# A nanobody against a Ppx/GppA phosphatase domain

The binder covers a mostly helical surface of a bacterial Ppx/GppA phosphatase domain-containing protein, where glutamates and arginines mingle with nonpolar side chains. All structures and binding effects here are computed rather than measured, and may be mistaken.

Target sequence: MTEQGHETLLLSLGDSQSRVQITGADGVSQTFSLALGLNAMTPGPFRRDPPTPLELEQAIMVVEDALMPLAAHIQPHPLIQLHSPVPLAGGLGSHELNRESIERLFGQLVAMVEGDPLAAAQLPRDRRFAATLLILREWMHHLGAERVQLLP

Starting nanobody: QVQLVESGGGLVQAGGSLRLSCAASGRLFRLYAIGWFRQAPGKEREFVAAISWREGNTYYADSVKGRFTISRDNAKNTVYLQMNSLKPEDTAVYYCAASFSYDLFPEESWYRYWGQGTQVTVSS

Numbering runs sequentially along each chain, without an antibody scheme. Residues belong to the nanobody unless marked as the target's, and CDR1, CDR2 and CDR3 are its binding loops. Each variant is built on and compared with the current lead, initially the starting nanobody.

## CDR3 and CDR2 at the charged surface

Ser101 in CDR3 hydrogen-bonds to target Glu103. What does p.Ser101Thr do?

Prediction: The variant scores level with the current lead and is set aside. Threonine packs against target Glu103 without the hydrogen bond, and Tyr32 loses contact with target Val110. The serine's bond seems replaceable.

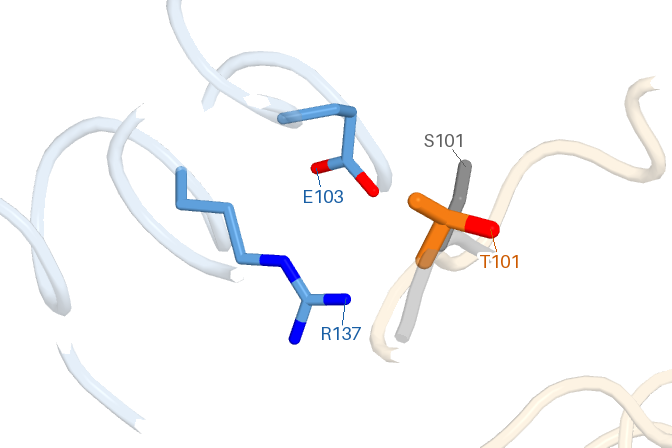
The p.Ser101Thr swap near target Glu103 and Arg137, with the old side chain gray, the new one orange and target residues blue, as in all close-ups. Here and below, any dashes link polar atoms that lie close in one sampled model; the text goes by what most predictions agree on, which may be fewer bonds.

Glu55 in CDR2 packs and hydrogen-bonds with target His141, while Ser109 in CDR3 grazes target Arg104. How does p.Glu55Asp with p.Ser109Asp fare?

Prediction: The calculation has no preference, so the current lead stays. Asp109 forms a salt bridge with target Arg104, but the shorter Asp55 hardly reaches the histidine. Gain and loss may cancel.

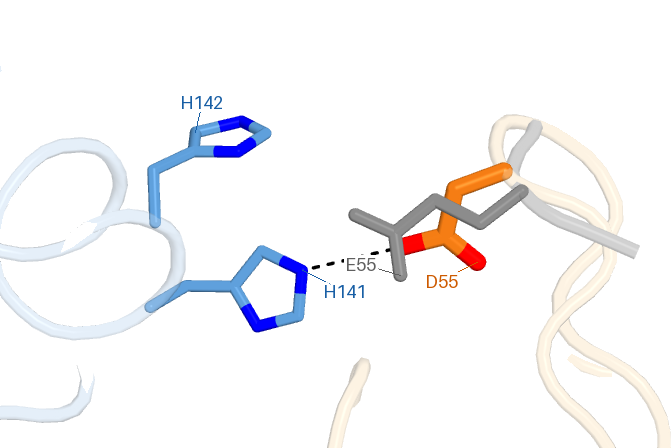
The p.Glu55Asp swap near target His141 and His142.

Phe105 in CDR3 has no steady contact, and Ser109 still only grazes target Arg104. What about p.Phe105Tyr with p.Ser109Asp?

Prediction: This pair is favored by the calculation and becomes the current lead. Asp109 bridges to target Arg104, and Tyr105 brushes target Glu100. Pairing opposite charges while keeping Glu55 plausibly helps, though neither swap is tested alone.

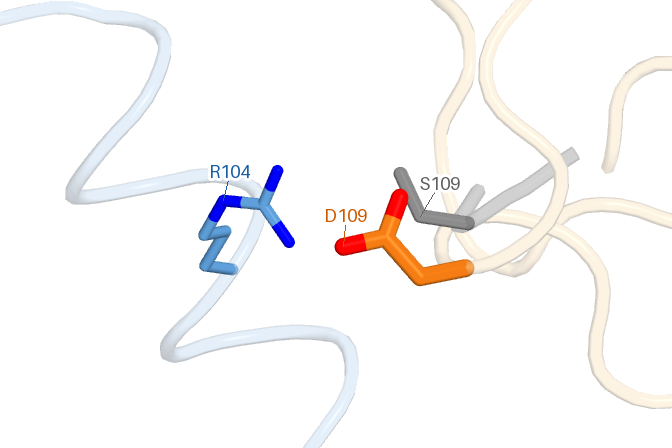
The p.Ser109Asp swap near target Arg104.

Tyr105 touches target Glu100 only lightly. What follows from p.Tyr105Thr?

Prediction: The variant scores below the current lead and is dropped. Threonine makes no steady contact, and Ser101 stops packing on target Glu103, although Phe100 gains contacts. The ring may support the loop's shape more than its light touch suggests.

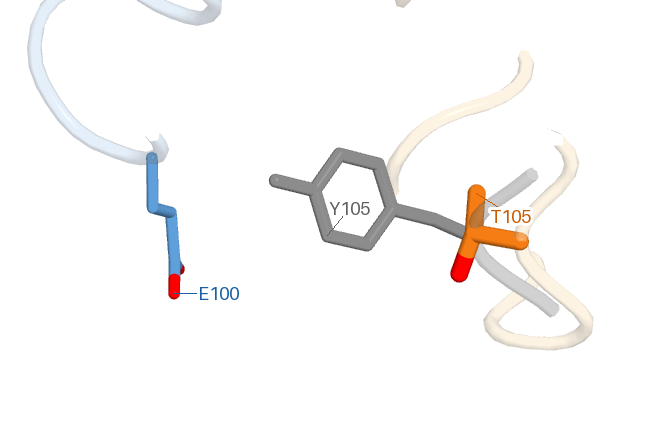
The p.Tyr105Thr swap near target Glu100.

## CDR1 and the helices it faces

Arg27 in CDR1 rests against target Pro53. How does p.Arg27Asn compare?

Prediction: The two score about equally, and arginine stays. Asparagine also packs on the proline, so this contact apparently needs neither length nor positive charge.

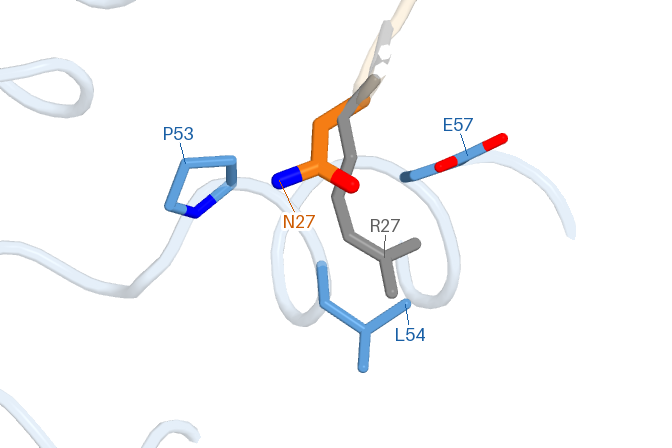
The p.Arg27Asn swap near target Pro53, Leu54 and Glu57.

Leu31 in CDR1 packs against target Ile60. What is the effect of p.Leu31Tyr?

Prediction: Tyrosine scores above leucine and enters the current lead. It keeps the contact with target Ile60 and also lies against target Glu57, probably because its broad ring covers more of the helix.

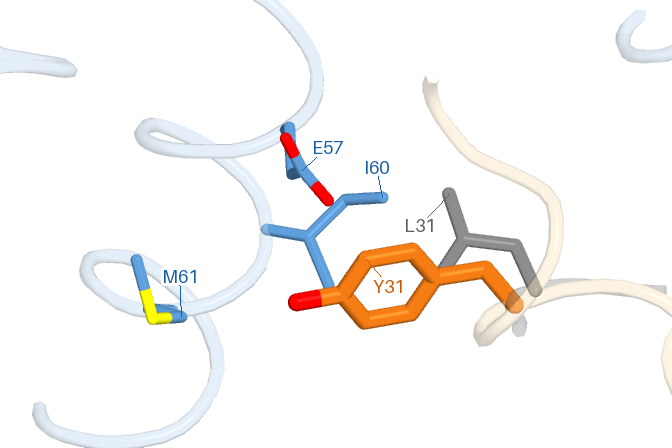
The p.Leu31Tyr swap near target Glu57, Ile60 and Met61.

Tyr31 now spans target Glu57 and Ile60. Where does p.Tyr31Val lead?

Prediction: The calculation disfavors it, and tyrosine stays. Valine makes no steady contact and the pose shifts: Arg27 loses target Pro53, Leu54 and Glu57, while Phe29 and Tyr32 find new partners. Valine is probably too short to hold this spot.

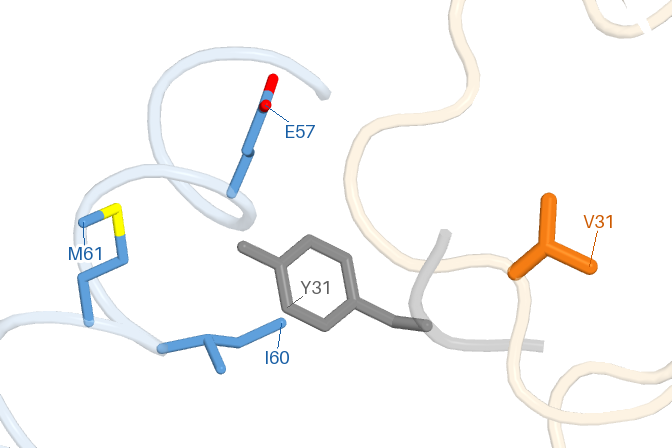
The p.Tyr31Val swap near target Glu57, Ile60 and Met61.

Tyr32 in CDR1 skims target Val110 and Glu114. What does p.Tyr32Met do?

Prediction: The result is essentially a tie, and the swap is not kept. Methionine finds no steady partner; Tyr31 gains a hydrogen bond to target Glu57, and Leu28 loses target Pro53. The ring at 32 seems to contribute little.

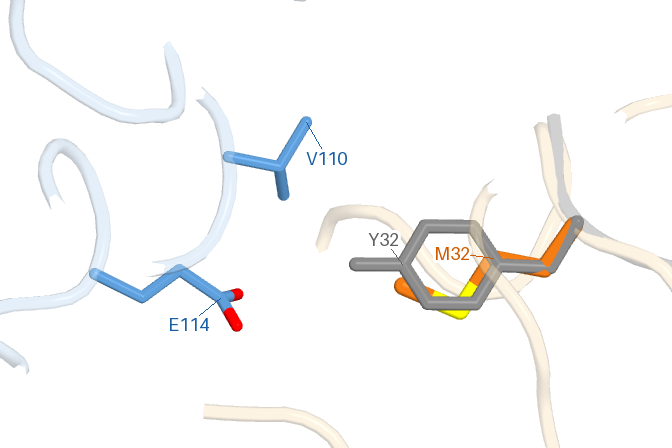
The p.Tyr32Met swap near target Val110 and Glu114.

## Contacts of CDR3 and CDR1

Ser101 packs and hydrogen-bonds with target Glu103. Its CDR3 neighbor Tyr102 packs on target Arg137, Glu138 and His141, hydrogen-bonds to that Glu138, and bonds through its backbone to target Glu103. How does p.Ser101Gly with p.Tyr102Asp fare?

Prediction: It scores far below the current lead and is discarded. Asp102 bridges to target Arg137 and bonds to target His141, but loses both glutamates, and Gly101 barely makes contact. The new salt bridge apparently cannot replace the ring, and glycine may also loosen the loop.

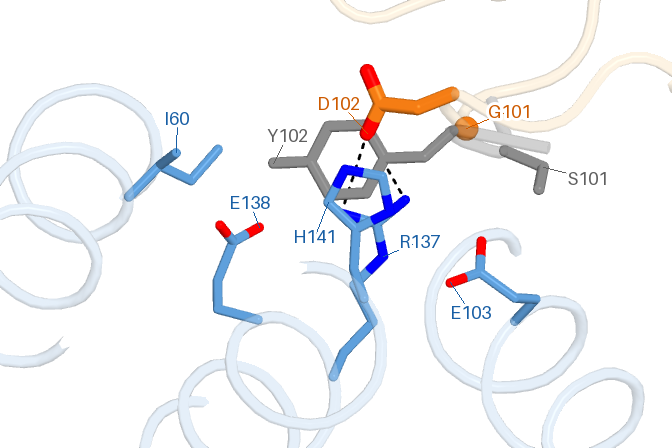
The p.Tyr102Asp and p.Ser101Gly swaps near target Glu103, Arg137, Glu138 and His141.

Arg30 in CDR1 has no steady contact, while Tyr31 covers target Glu57 and Ile60. What comes of p.Arg30Tyr with p.Tyr31Leu?

Prediction: The pair is disfavored and left behind. Tyr30 packs and hydrogen-bonds with target Glu57, Leu31 keeps only target Ile60, and Arg27 loses target Leu54. Given the earlier comparison of leucine and tyrosine, a ring at 30 probably cannot substitute for one at 31.

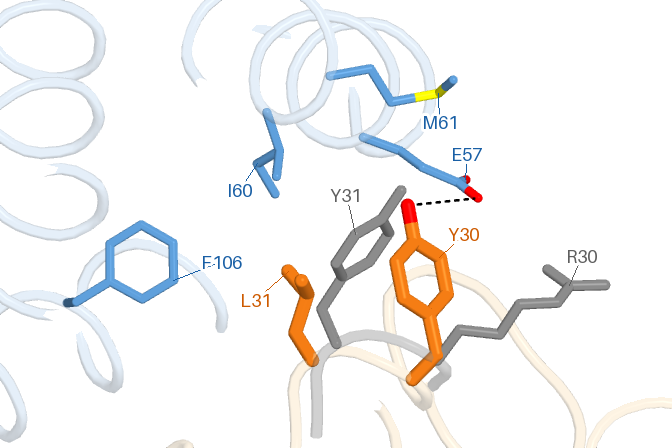
The p.Tyr31Leu and p.Arg30Tyr swaps near target Glu57, Ile60 and Met61.

Tyr32 skims target Val110 and Glu114. Phe100 in CDR3 packs on target Gly107 and makes a backbone hydrogen bond to target Arg137. What about p.Tyr32Ala with p.Phe100Val?

Prediction: Scoring above the current lead, this variant replaces it. Val100 packs against target Phe106 and Val110, Ala32 has no steady contact, and Leu28 leaves target Pro53. Smaller side chains may fit this nonpolar patch more closely, but the credit cannot be divided between the swaps.

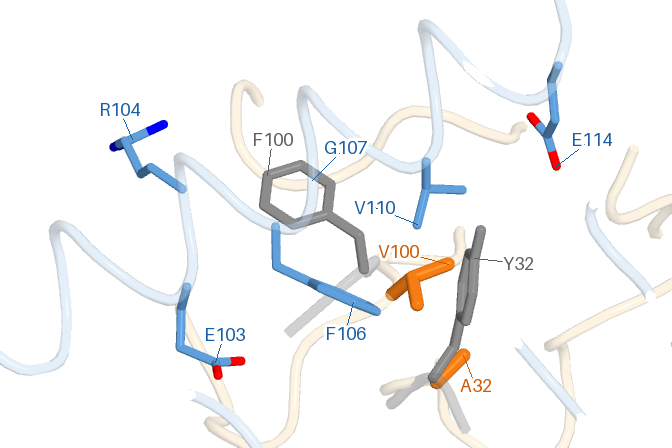
The p.Phe100Val and p.Tyr32Ala swaps near target Phe106, Gly107 and Val110.

Tyr102 lies against target Arg137, Glu138 and His141, and Trp110 in CDR3 against target Glu100, Glu103 and Arg104. What happens with p.Tyr102Leu and p.Trp110Lys together?

Prediction: The calculation strongly disfavors the pair, which is dropped. It cannot place the nanobody with confidence, so no new contacts can be described. Losing both rings may remove too much support, though their separate shares are unknown.

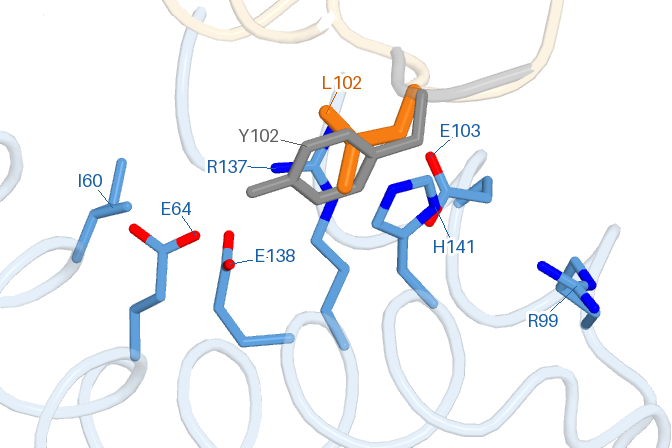
The p.Tyr102Leu swap, shown with target Glu103, Arg137, Glu138 and His141.

Asp103 in CDR3 packs and forms a salt bridge with target Arg99, while Trp110 covers target Glu100, Glu103 and Arg104. How does p.Asp103Phe with p.Trp110Asp compare?

Prediction: It falls far below the current lead and is not kept. Phe103 packs on target Arg99, Glu100 and Glu103 but cannot pair charges. Asp110 bridges to target Arg104 while Asp109 loses that bridge, so the likely net effect is to give up both the tryptophan's packing and the pairing with target Arg99.

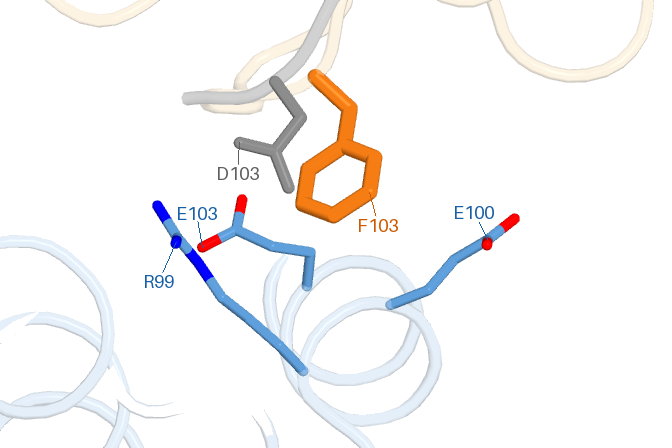
The p.Asp103Phe swap near target Arg99, Glu100 and Glu103.

## Polar and nonpolar contacts across the loops

Arg54 in CDR2 forms a salt bridge with target Glu64. What does p.Arg54Gln do?

Prediction: The calculation is about indifferent, and arginine remains. Glutamine hardly touches the glutamate. The bridge may be worth little because water competes for both charges.

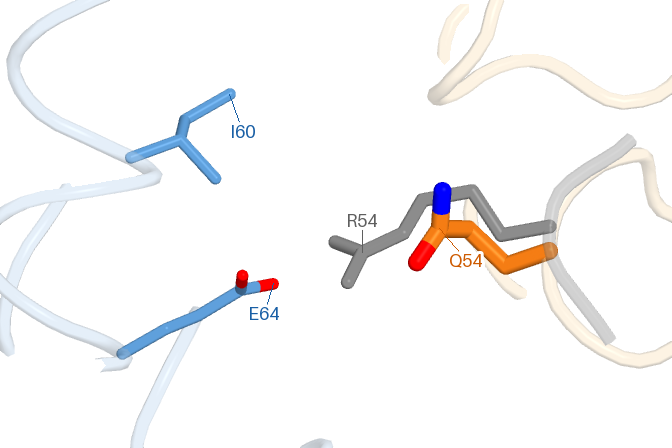
The p.Arg54Gln swap near target Ile60 and Glu64.

Tyr102 contacts target Glu103, Arg137, Glu138 and His141. How does p.Tyr102Ser fare alone?

Prediction: Serine scores below tyrosine and is rejected. It hydrogen-bonds to target Arg137 and His141 but loses the ring's packing, and Val100, Tyr105 and Arg112 also shed contacts. This single swap suggests that polar bonds alone cannot fill the tyrosine's role.

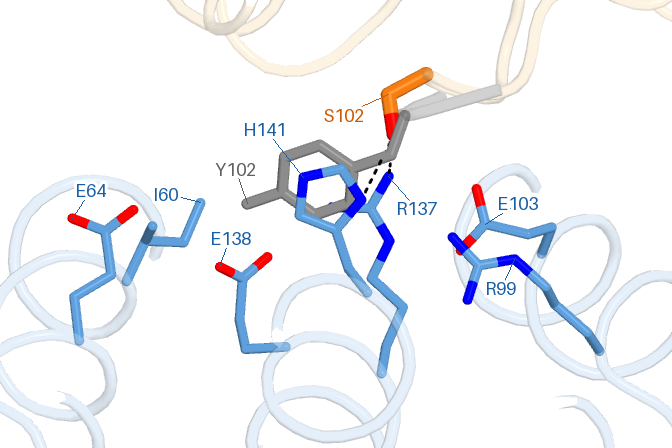
The p.Tyr102Ser swap near target Glu103, Arg137, Glu138 and His141.

Ser101 now only brushes target Glu103 and Arg137, while Trp110 rests on target Glu100, Glu103 and Arg104. What follows from p.Ser101Ile with p.Trp110Asp?

Prediction: The pair is heavily disfavored, leaving the current lead in place. Ile101 packs on target Glu103 and Arg104, and Asp110 bridges to that arginine, but Asp103 and Asp109 lose their salt bridges. Losing tryptophan is a likely cause, although it is never swapped alone.

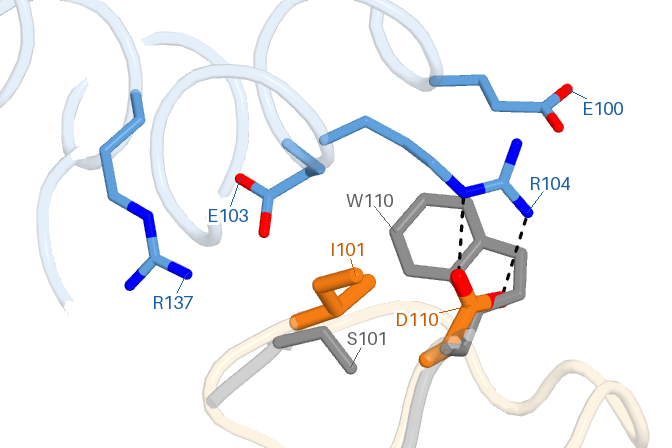
The p.Trp110Asp and p.Ser101Ile swaps near target Glu100, Glu103 and Arg104.

Arg112 in CDR3 packs on target Ala111 and forms salt bridges with target Glu114 and Asp116. What is the effect of p.Arg112Ser?

Prediction: The variant scores much like the current lead and is not adopted. Serine has no steady contact, and the contacts do not explain why losing so much costs so little.

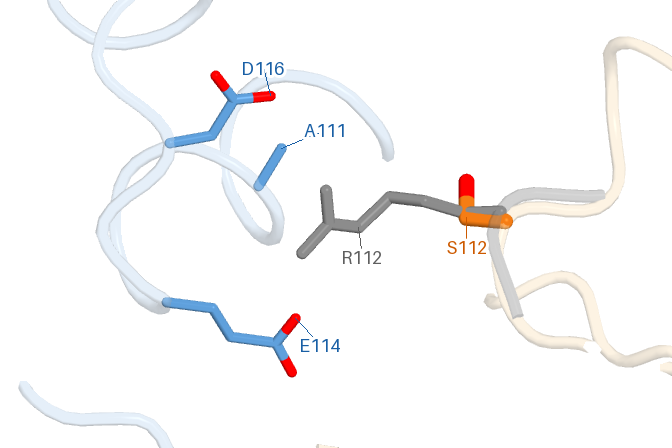
The p.Arg112Ser swap near target Ala111, Glu114 and Asp116.

Leu28 in CDR1 packs on target Glu57 and Val110, with a backbone bond to that glutamate, and Tyr105 packs on target Glu100. How does p.Leu28Gly with p.Tyr105Asn compare?

Prediction: The calculation disfavors it, so neither swap is kept. Gly28 barely reaches target Glu57, and Asn105 has no steady contact. Phe29 moves onto target Leu56, Glu57 and Ile60, while Tyr31 loses its packing and Arg27 its salt bridge. A rearranged CDR1 and the missing ring at 105 may both contribute.

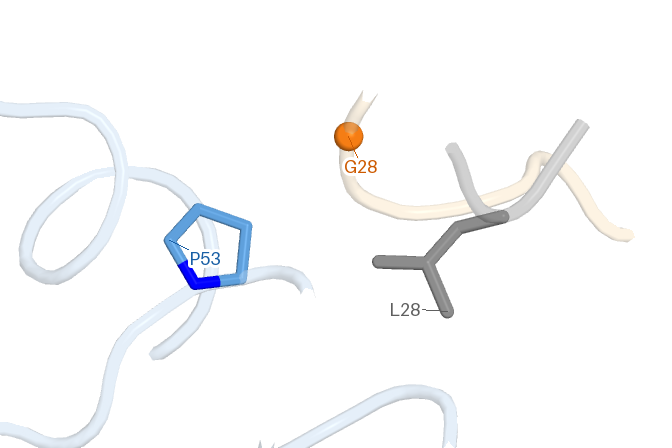
The p.Leu28Gly swap with target Pro53, the old binder laid onto the new pose.

## The whole interface

The best design overall carries p.Leu31Tyr, p.Tyr32Ala, p.Phe100Val, p.Phe105Tyr and p.Ser109Asp. It scores far above the starting nanobody, and its predicted interface is confident.

Final nanobody: QVQLVESGGGLVQAGGSLRLSCAASGRLFRYAAIGWFRQAPGKEREFVAAISWREGNTYYADSVKGRFTISRDNAKNTVYLQMNSLKPEDTAVYYCAASVSYDLYPEEDWYRYWGQGTQVTVSS

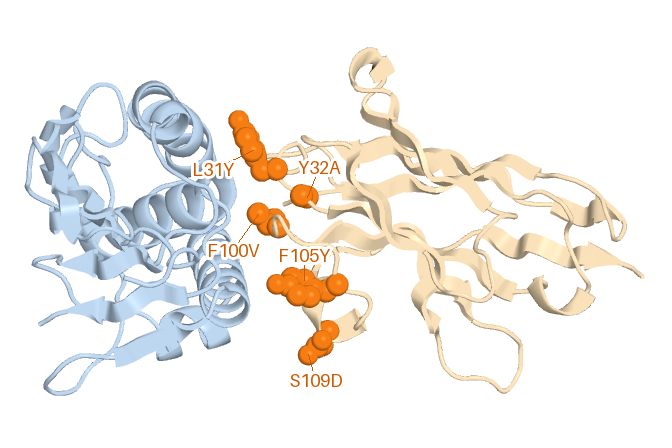
The final complex, with the target pale blue, the binder pale orange and side chains that differ from the start as orange spheres.

The predictions favor aromatic side chains lying across this target's helices. Single swaps support Tyr31 over target Glu57 and Ile60, Tyr102 against target Arg137, Glu138 and His141, and Tyr105 beside target Glu100. Trp110 over target Glu100, Glu103 and Arg104 also appears central, on evidence from paired swaps only.

Compact Val100 against target Phe106 and Val110 is favored together with Ala32. Acidic side chains at 103 and 109, facing target Arg99 and Arg104, and leucine at 28 look worth keeping, though none is tested in isolation. Positions 27, 54 and 112 tolerate the neutral polar replacements tried, and 101 accepts threonine.

The calculations argue against shrinking the side chains at 31, 102, 105 or 110, and against trading a well-packed ring for a new salt bridge or hydrogen bond.